Designing a minibinder against a chorismate mutase

A methionine set among glutamates is the most distinctive residue of this site on chorismate mutase from Methanomassiliicoccales. The site is largely helical and acidic, and the binder, 87 residues long, meets it with two helices. No experiment stands behind what follows: structures and outcomes alike are computed predictions.

Target sequence: MPRTEELREMIREIDQQIIEQVATRMEITDELARAKKAEGKNYWDEAKEKEVIRRYHELCEEVKMSEDEARKIAEVILSISRDRQKHIVE

Starting binder: HLTSAEKIALIRALRRRYRPKVLKAREEFLRALKSYRAGVIEMIENGLPELPSDAATLEEVQARFAAYLRLTEQYSQELQALIRRLQ

Each design alters the reference, meaning the best binder so far, which at first is the starting one. Replacements are always in the binder.

Design 1. Problem: Ile83, in the second helix, rests against the target's Met10. What does phenylalanine do in its place? Solution: The design ranks higher and becomes the reference. Phe83 also lies against Met10, and its broad ring probably covers the flexible, sulfur-containing side chain better.

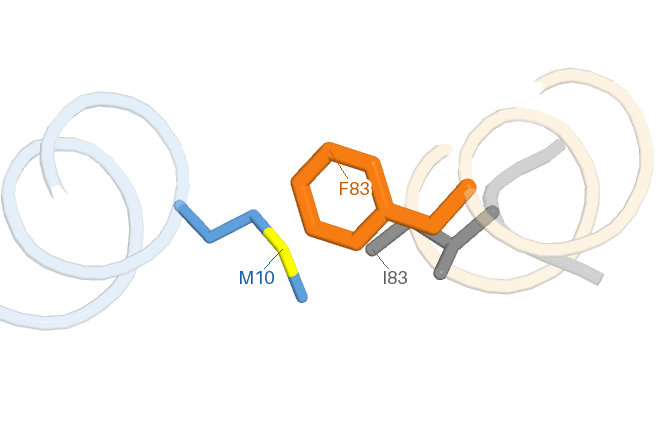
Phenylalanine in place of Ile83 beside Met10, with the old side chain gray, the new one orange and target residues blue. Here and below, any dashes link polar atoms that lie close in one sampled model; the discussion ignores those that don't recur across predictions.

Design 2. Problem: Lys7, early in the first helix, forms a salt bridge with the target's Glu6. How does glutamate fare here? Solution: The modelled interaction gets weaker. Glu7 still touches Glu6, but attraction has become repulsion, the likely cause. The binder's Ser4 also loses its hydrogen bond to Glu6.

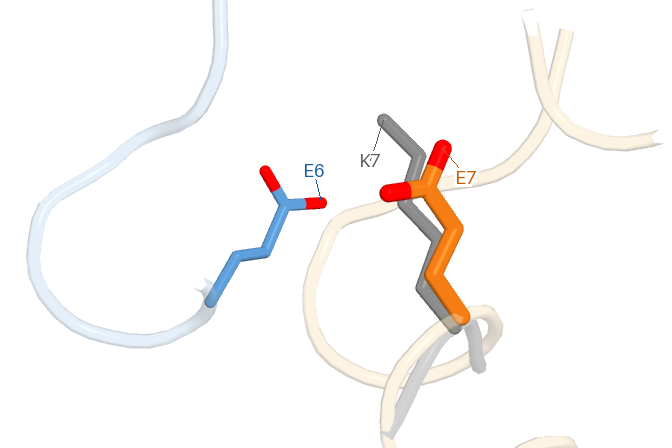
Glutamate in place of Lys7, with the target's Glu6.

Design 3. Problem: Arg19 touches the target's Gln16 and pairs with Glu20, while Tyr68, in the second helix, hydrogen-bonds to its Glu20, Gln21 and Thr24. What follows from histidine in place of Arg19 together with leucine in place of Tyr68? Solution: The pair is predicted to be deleterious. His19 hydrogen-bonds to Gln16 and Glu20 without a salt bridge, and Leu68 only grazes Thr24. Losing either the charge or the hydroxyl could be responsible.

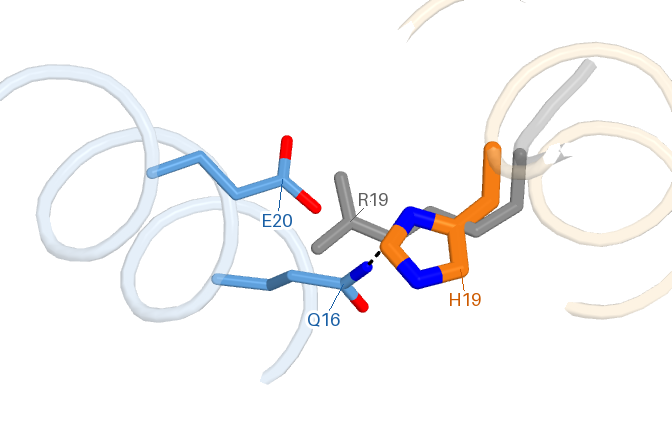
Histidine in place of Arg19, with the target's Gln16 and Glu20.

Design 4. Problem: Arg37, in the first helix, forms a salt bridge with the target's Glu31 but also lies against its like-charged Arg34. What happens with tryptophan in its place? Solution: This design ranks lower. Trp37 gives up both partners and leans on the target's Ala35. The repulsion is gone, but the large ring may fit poorly beside Glu31.

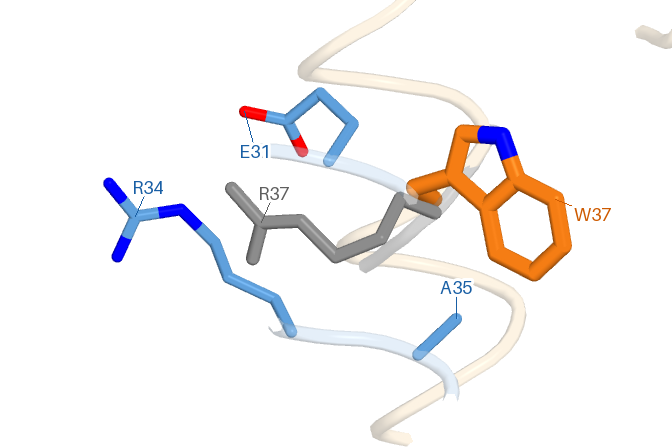
Tryptophan in place of Arg37, with the target's Glu31, Arg34 and Ala35.

Design 5. Problem: Val22 brushes the target's Glu20, and Arg26 lies along Glu20 while hydrogen-bonding to Thr24. How do leucine in place of Val22 and tryptophan in place of Arg26 fare together? Solution: The modelled interaction gets much weaker. Leu22 finds no lasting partner, and Trp26 keeps the Thr24 bond but trades Glu20 for Glu27. The binder's Arg19 and Tyr68 lose contacts too. Added bulk may disturb this region, though neither replacement can be blamed alone.

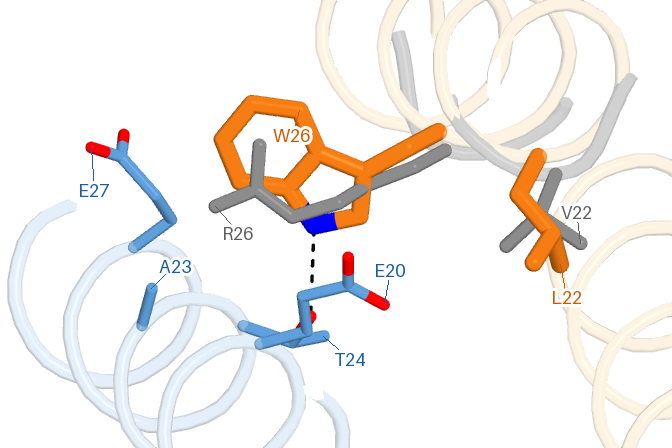
Tryptophan in place of Arg26 and leucine in place of Val22, with the target's Glu20, Ala23, Thr24 and Glu27.

Design 6. Problem: Leu30 sits against the target's Glu27. What is the effect of tryptophan in its place? Solution: It is computed to be strongly unfavorable. Trp30 still touches Glu27, and new contacts appear on the second helix, but the binder's Arg26 comes away from Glu20 and its Lys34 stops resting on Glu31. The ring plausibly shifts how the helices sit.

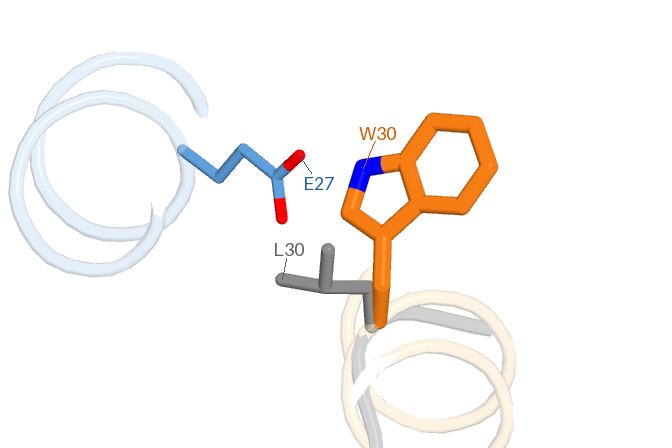
Tryptophan in place of Leu30, with the target's Glu27.

Design 7. Problem: The binder's Arg31 has no lasting contact with the target. What does alanine do there? Solution: The replacement is predicted to be neutral, and the reference stays. Ala31 makes no contact either, so this position seems to lie outside the interface.

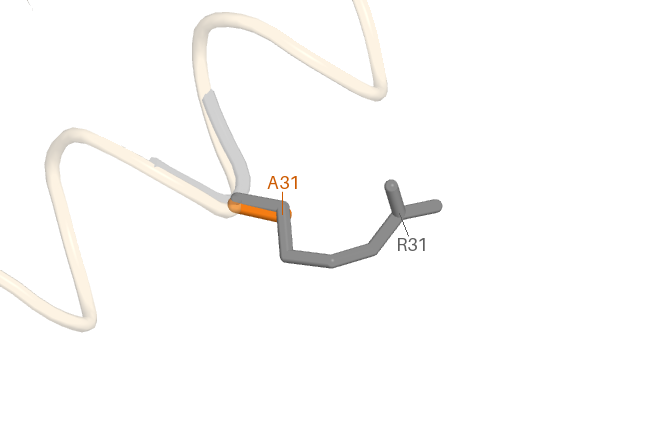
Alanine in place of Arg31, with no target residue near enough to draw.

Design 8. Problem: In the second helix, Thr72 skims the target's Gln21 and Tyr75 hydrogen-bonds to its Glu13. What comes of asparagine in place of Thr72 with lysine in place of Tyr75? Solution: The design ranks lower. Asn72 only brushes Glu20 and Gln21, Lys75 forms a salt bridge with Glu13, and the binder's Ile11 loses touch with Glu13. The new charge pair may not make up for the lost ring, but the two replacements cannot be separated.

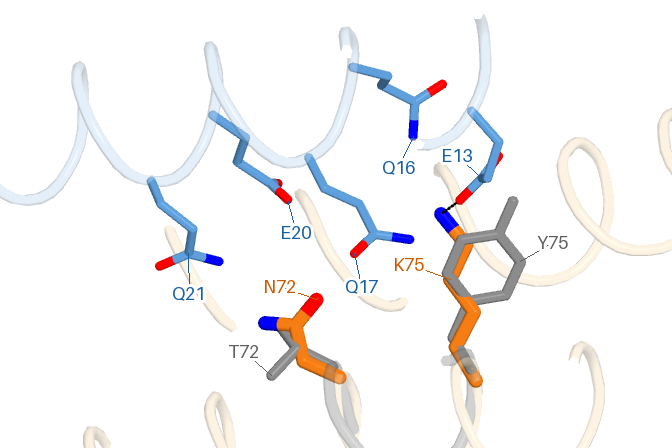
Lysine in place of Tyr75 and asparagine in place of Thr72, with the target's Glu13, Gln16, Gln17, Glu20 and Gln21.

Design 9. Problem: Ala5, near the binder's beginning, grazes the target's Met1. How does glutamate fare in its place? Solution: The ranking is essentially unchanged. Glu5 has no steady partner, so its charge probably stays clear of the acidic site.

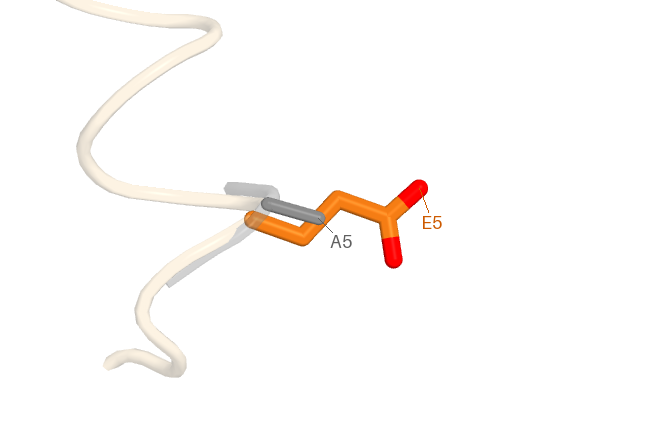
Glutamate in place of Ala5, with no target residue near enough to draw.

Design 10. Problem: Late in the first helix, Ile41 rests on the target's Ala38 and Ile44 just reaches its Glu39. What happens with arginine in place of Ile41 and threonine in place of Ile44? Solution: The pair is predicted to be strongly deleterious. Neither new residue holds a contact, and the binder's Arg37 loses both Glu31 and Arg34. Making this nonpolar stretch polar appears to loosen the end of the interface.

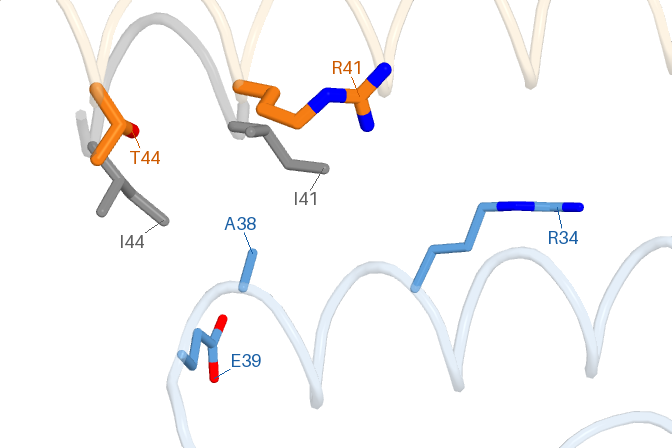
Arginine in place of Ile41 and threonine in place of Ile44, with the target's Arg34, Ala38 and Glu39.

Design 11. Problem: Tyr68 hydrogen-bonds to the target's Glu20, Gln21 and Thr24. What does glutamine alone do in its place? Solution: The modelled interaction gets weaker. Gln68 makes no lasting contact, and the binder's Arg26 slips off Glu20. Glutamine can form hydrogen bonds, but, like leucine earlier, probably lacks the reach of the tyrosine.

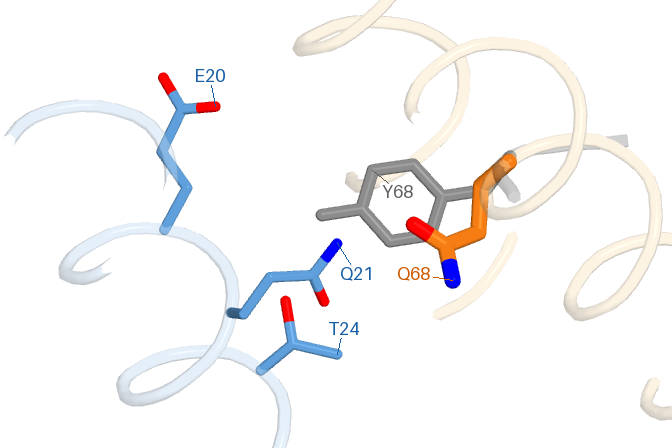
Glutamine in place of Tyr68, with the target's Glu20, Gln21 and Thr24.

Design 12. Problem: Ser76 lightly touches the target's Gln17. What is the effect of asparagine there? Solution: It is computed to be neutral. Asn76 gains a hydrogen bond to Gln17, while the binder's Tyr68 loses its bond to Thr24. An exposed hydrogen bond may be worth little when water can do the same job.

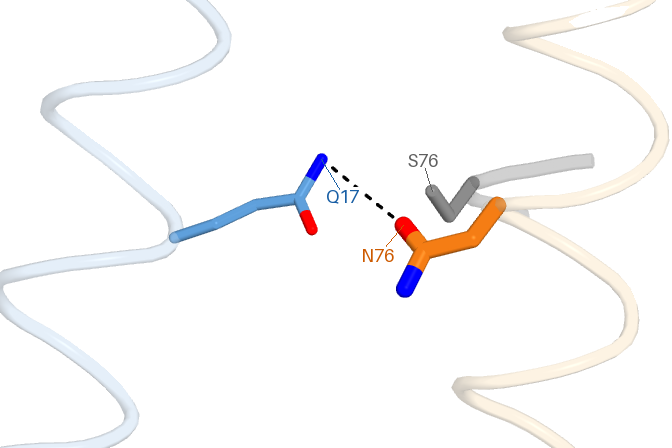
Asparagine in place of Ser76, with the target's Gln17.

Design 13. Problem: Arg37 pairs with the target's Glu31 and presses against its Arg34. How does histidine fare in its place? Solution: The replacement is computed to be unfavorable. His37 hydrogen-bonds to Glu31 and the backbone of Glu31 and Ala35, and touches Arg34 and Ala35. These contacts do not explain the result, though a ring may again be an awkward shape here.

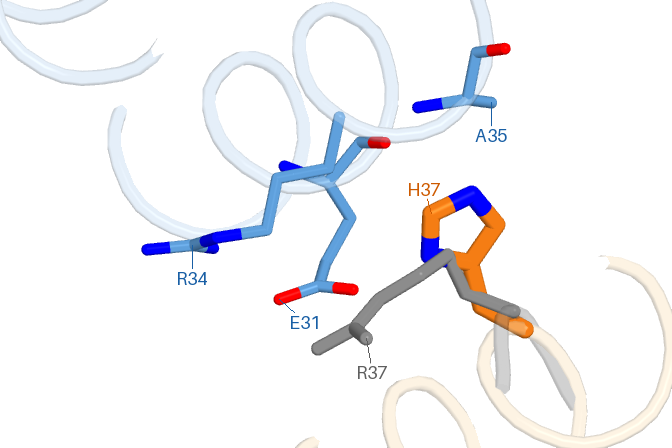
Histidine in place of Arg37, with the target's Glu31, Arg34 and Ala35.

Design 14. Problem: The binder's Arg12 forms a salt bridge with the target's Glu9 and sits near the target's own Arg12. What does lysine do in its place? Solution: The design ranks about level with the reference and is not kept. Lys12 scarcely reaches Glu9, so the lost attraction and the relieved repulsion may cancel.

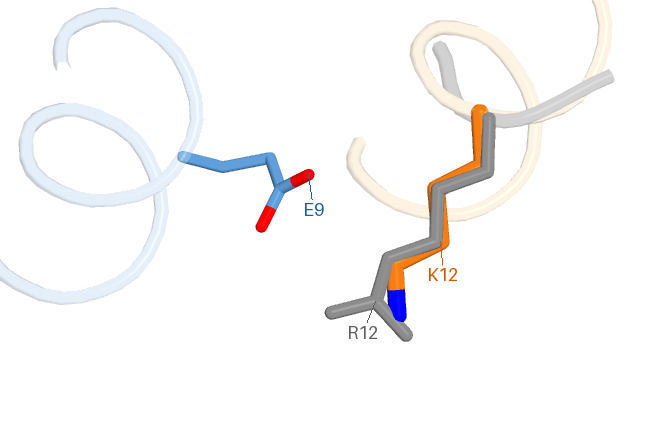
Lysine in place of the binder's Arg12, with the target's Glu9.

Design 15. Problem: Gly39, in the first helix, holds no contact with the target. What follows from alanine in its place? Solution: The modelled interaction is much the same. Ala39 also stays out of contact, and alanine's usual advantage in a helix makes no evident difference.

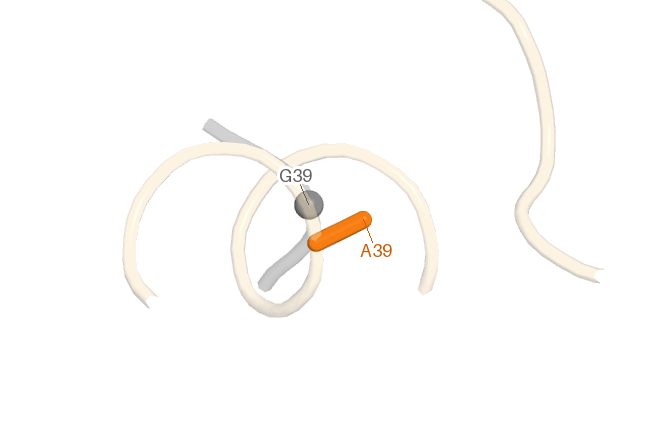
Alanine in place of Gly39, with no target residue near enough to draw.

Design 16. Problem: The binder's Arg12 lies between attraction to the target's Glu9 and repulsion from its Arg12. What happens with histidine there? Solution: The replacement is predicted to be neutral. His12 touches and hydrogen-bonds to Glu9, with no like-charge contact. As with lysine, the salt bridge seems dispensable.

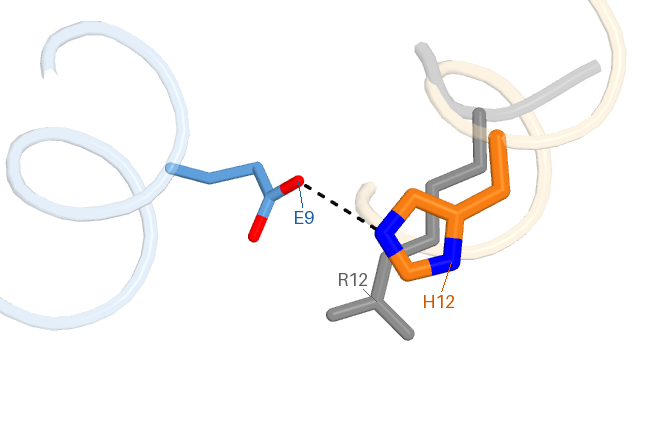
Histidine in place of the binder's Arg12, with the target's Glu9.

Design 17. Problem: Phe83 lies against the target's Met10. How does asparagine fare in its place? Solution: The design ranks far lower. The small, polar Asn83 hardly reaches Met10. Phenylalanine ranks above isoleucine and far above asparagine, which suggests that nonpolar coverage matters here.

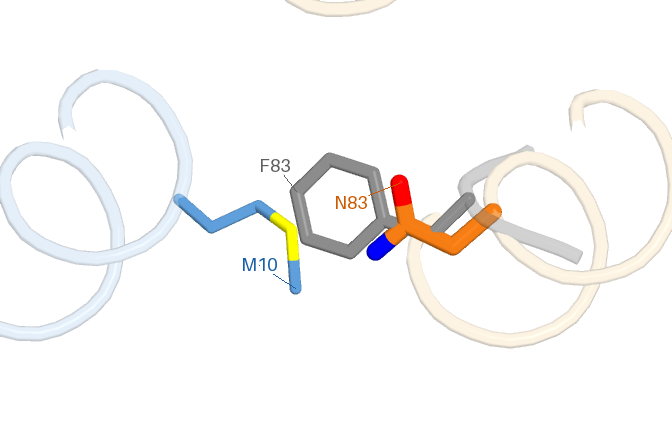
Asparagine in place of Phe83, with the target's Met10.

Design 18. Problem: The binder's Arg12 and Arg37 pair with the target's Glu9 and Glu31, each near a target arginine. What comes of lysine in place of Arg12 together with valine in place of Arg37? Solution: The pair is predicted to be beneficial, and this design becomes the reference. Lys12 brushes Glu9, Val37 rests on Glu31, and the binder's Ile41 now also reaches Arg34 and Ala35. Lysine alone is neutral, which points to valine, although valine is untested by itself. A compact side chain may remove the repulsion and allow a closer fit than either ring does.

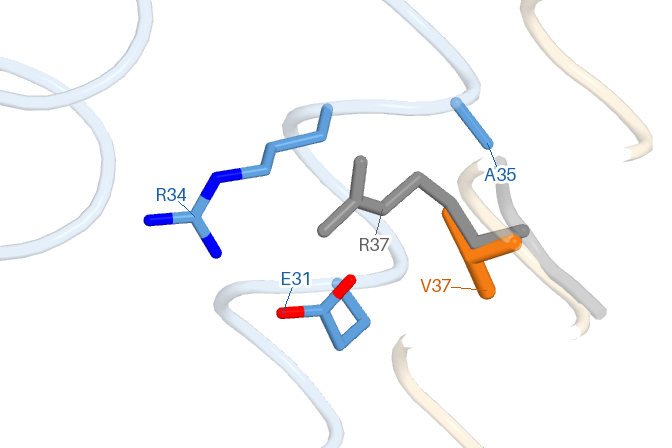
Valine in place of Arg37, with the target's Glu31, Arg34 and Ala35.

Design 19. Problem: Arg26 runs along the target's Glu20 and hydrogen-bonds to its Thr24. What does aspartate do in its place? Solution: The modelled interaction gets weaker. Asp26 keeps the Thr24 bond but, like tryptophan earlier, leaves Glu20, as does the binder's Tyr68. A short, negative side chain probably suits this acidic patch less than a long, positive one.

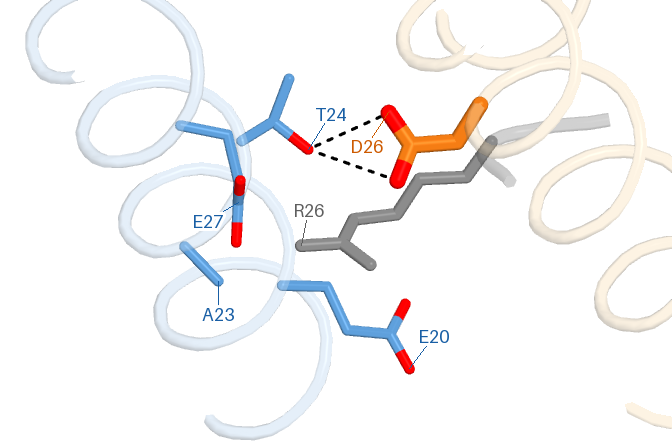
Aspartate in place of Arg26, with the target's Glu20, Ala23, Thr24 and Glu27.

Design 18 is the best overall and ranks above the start, with a confidently predicted interface. It carries lysine in place of Arg12, valine in place of Arg37 and phenylalanine in place of Ile83.

Final binder: HLTSAEKIALIKALRRRYRPKVLKAREEFLRALKSYVAGVIEMIENGLPELPSDAATLEEVQARFAAYLRLTEQYSQELQALFRRLQ

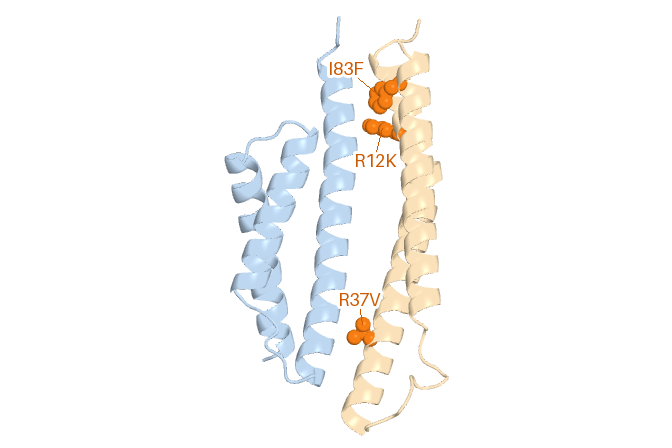
The whole final complex, with the target pale blue, the binder pale orange and the side chains that differ from the start as orange spheres.

The predictions favor nonpolar side chains of the right size: an aromatic Phe83 on the target's Met10, Leu30 against its Glu27, and probably a compact Val37 by its Glu31, with Ile41 and Ile44 covering the stretch from Arg34 to Glu39. Along the acidic face they favor positive Lys7 opposite Glu6, long Arg26 by Glu20 and Thr24, and the reach of Tyr68 to Glu20 and Gln21. Arg19 and Tyr75 also look worth keeping, though each is replaced only as part of a pair.

Binder positions 5, 12, 31, 39 and 76 tolerate the replacements tried. The predictions argue against acids at 7 or 26, tryptophan at 30, rings at 37, a small polar residue at 83, and making 41 and 44 polar together. A new hydrogen bond or salt bridge does not by itself ensure a stronger modelled interaction.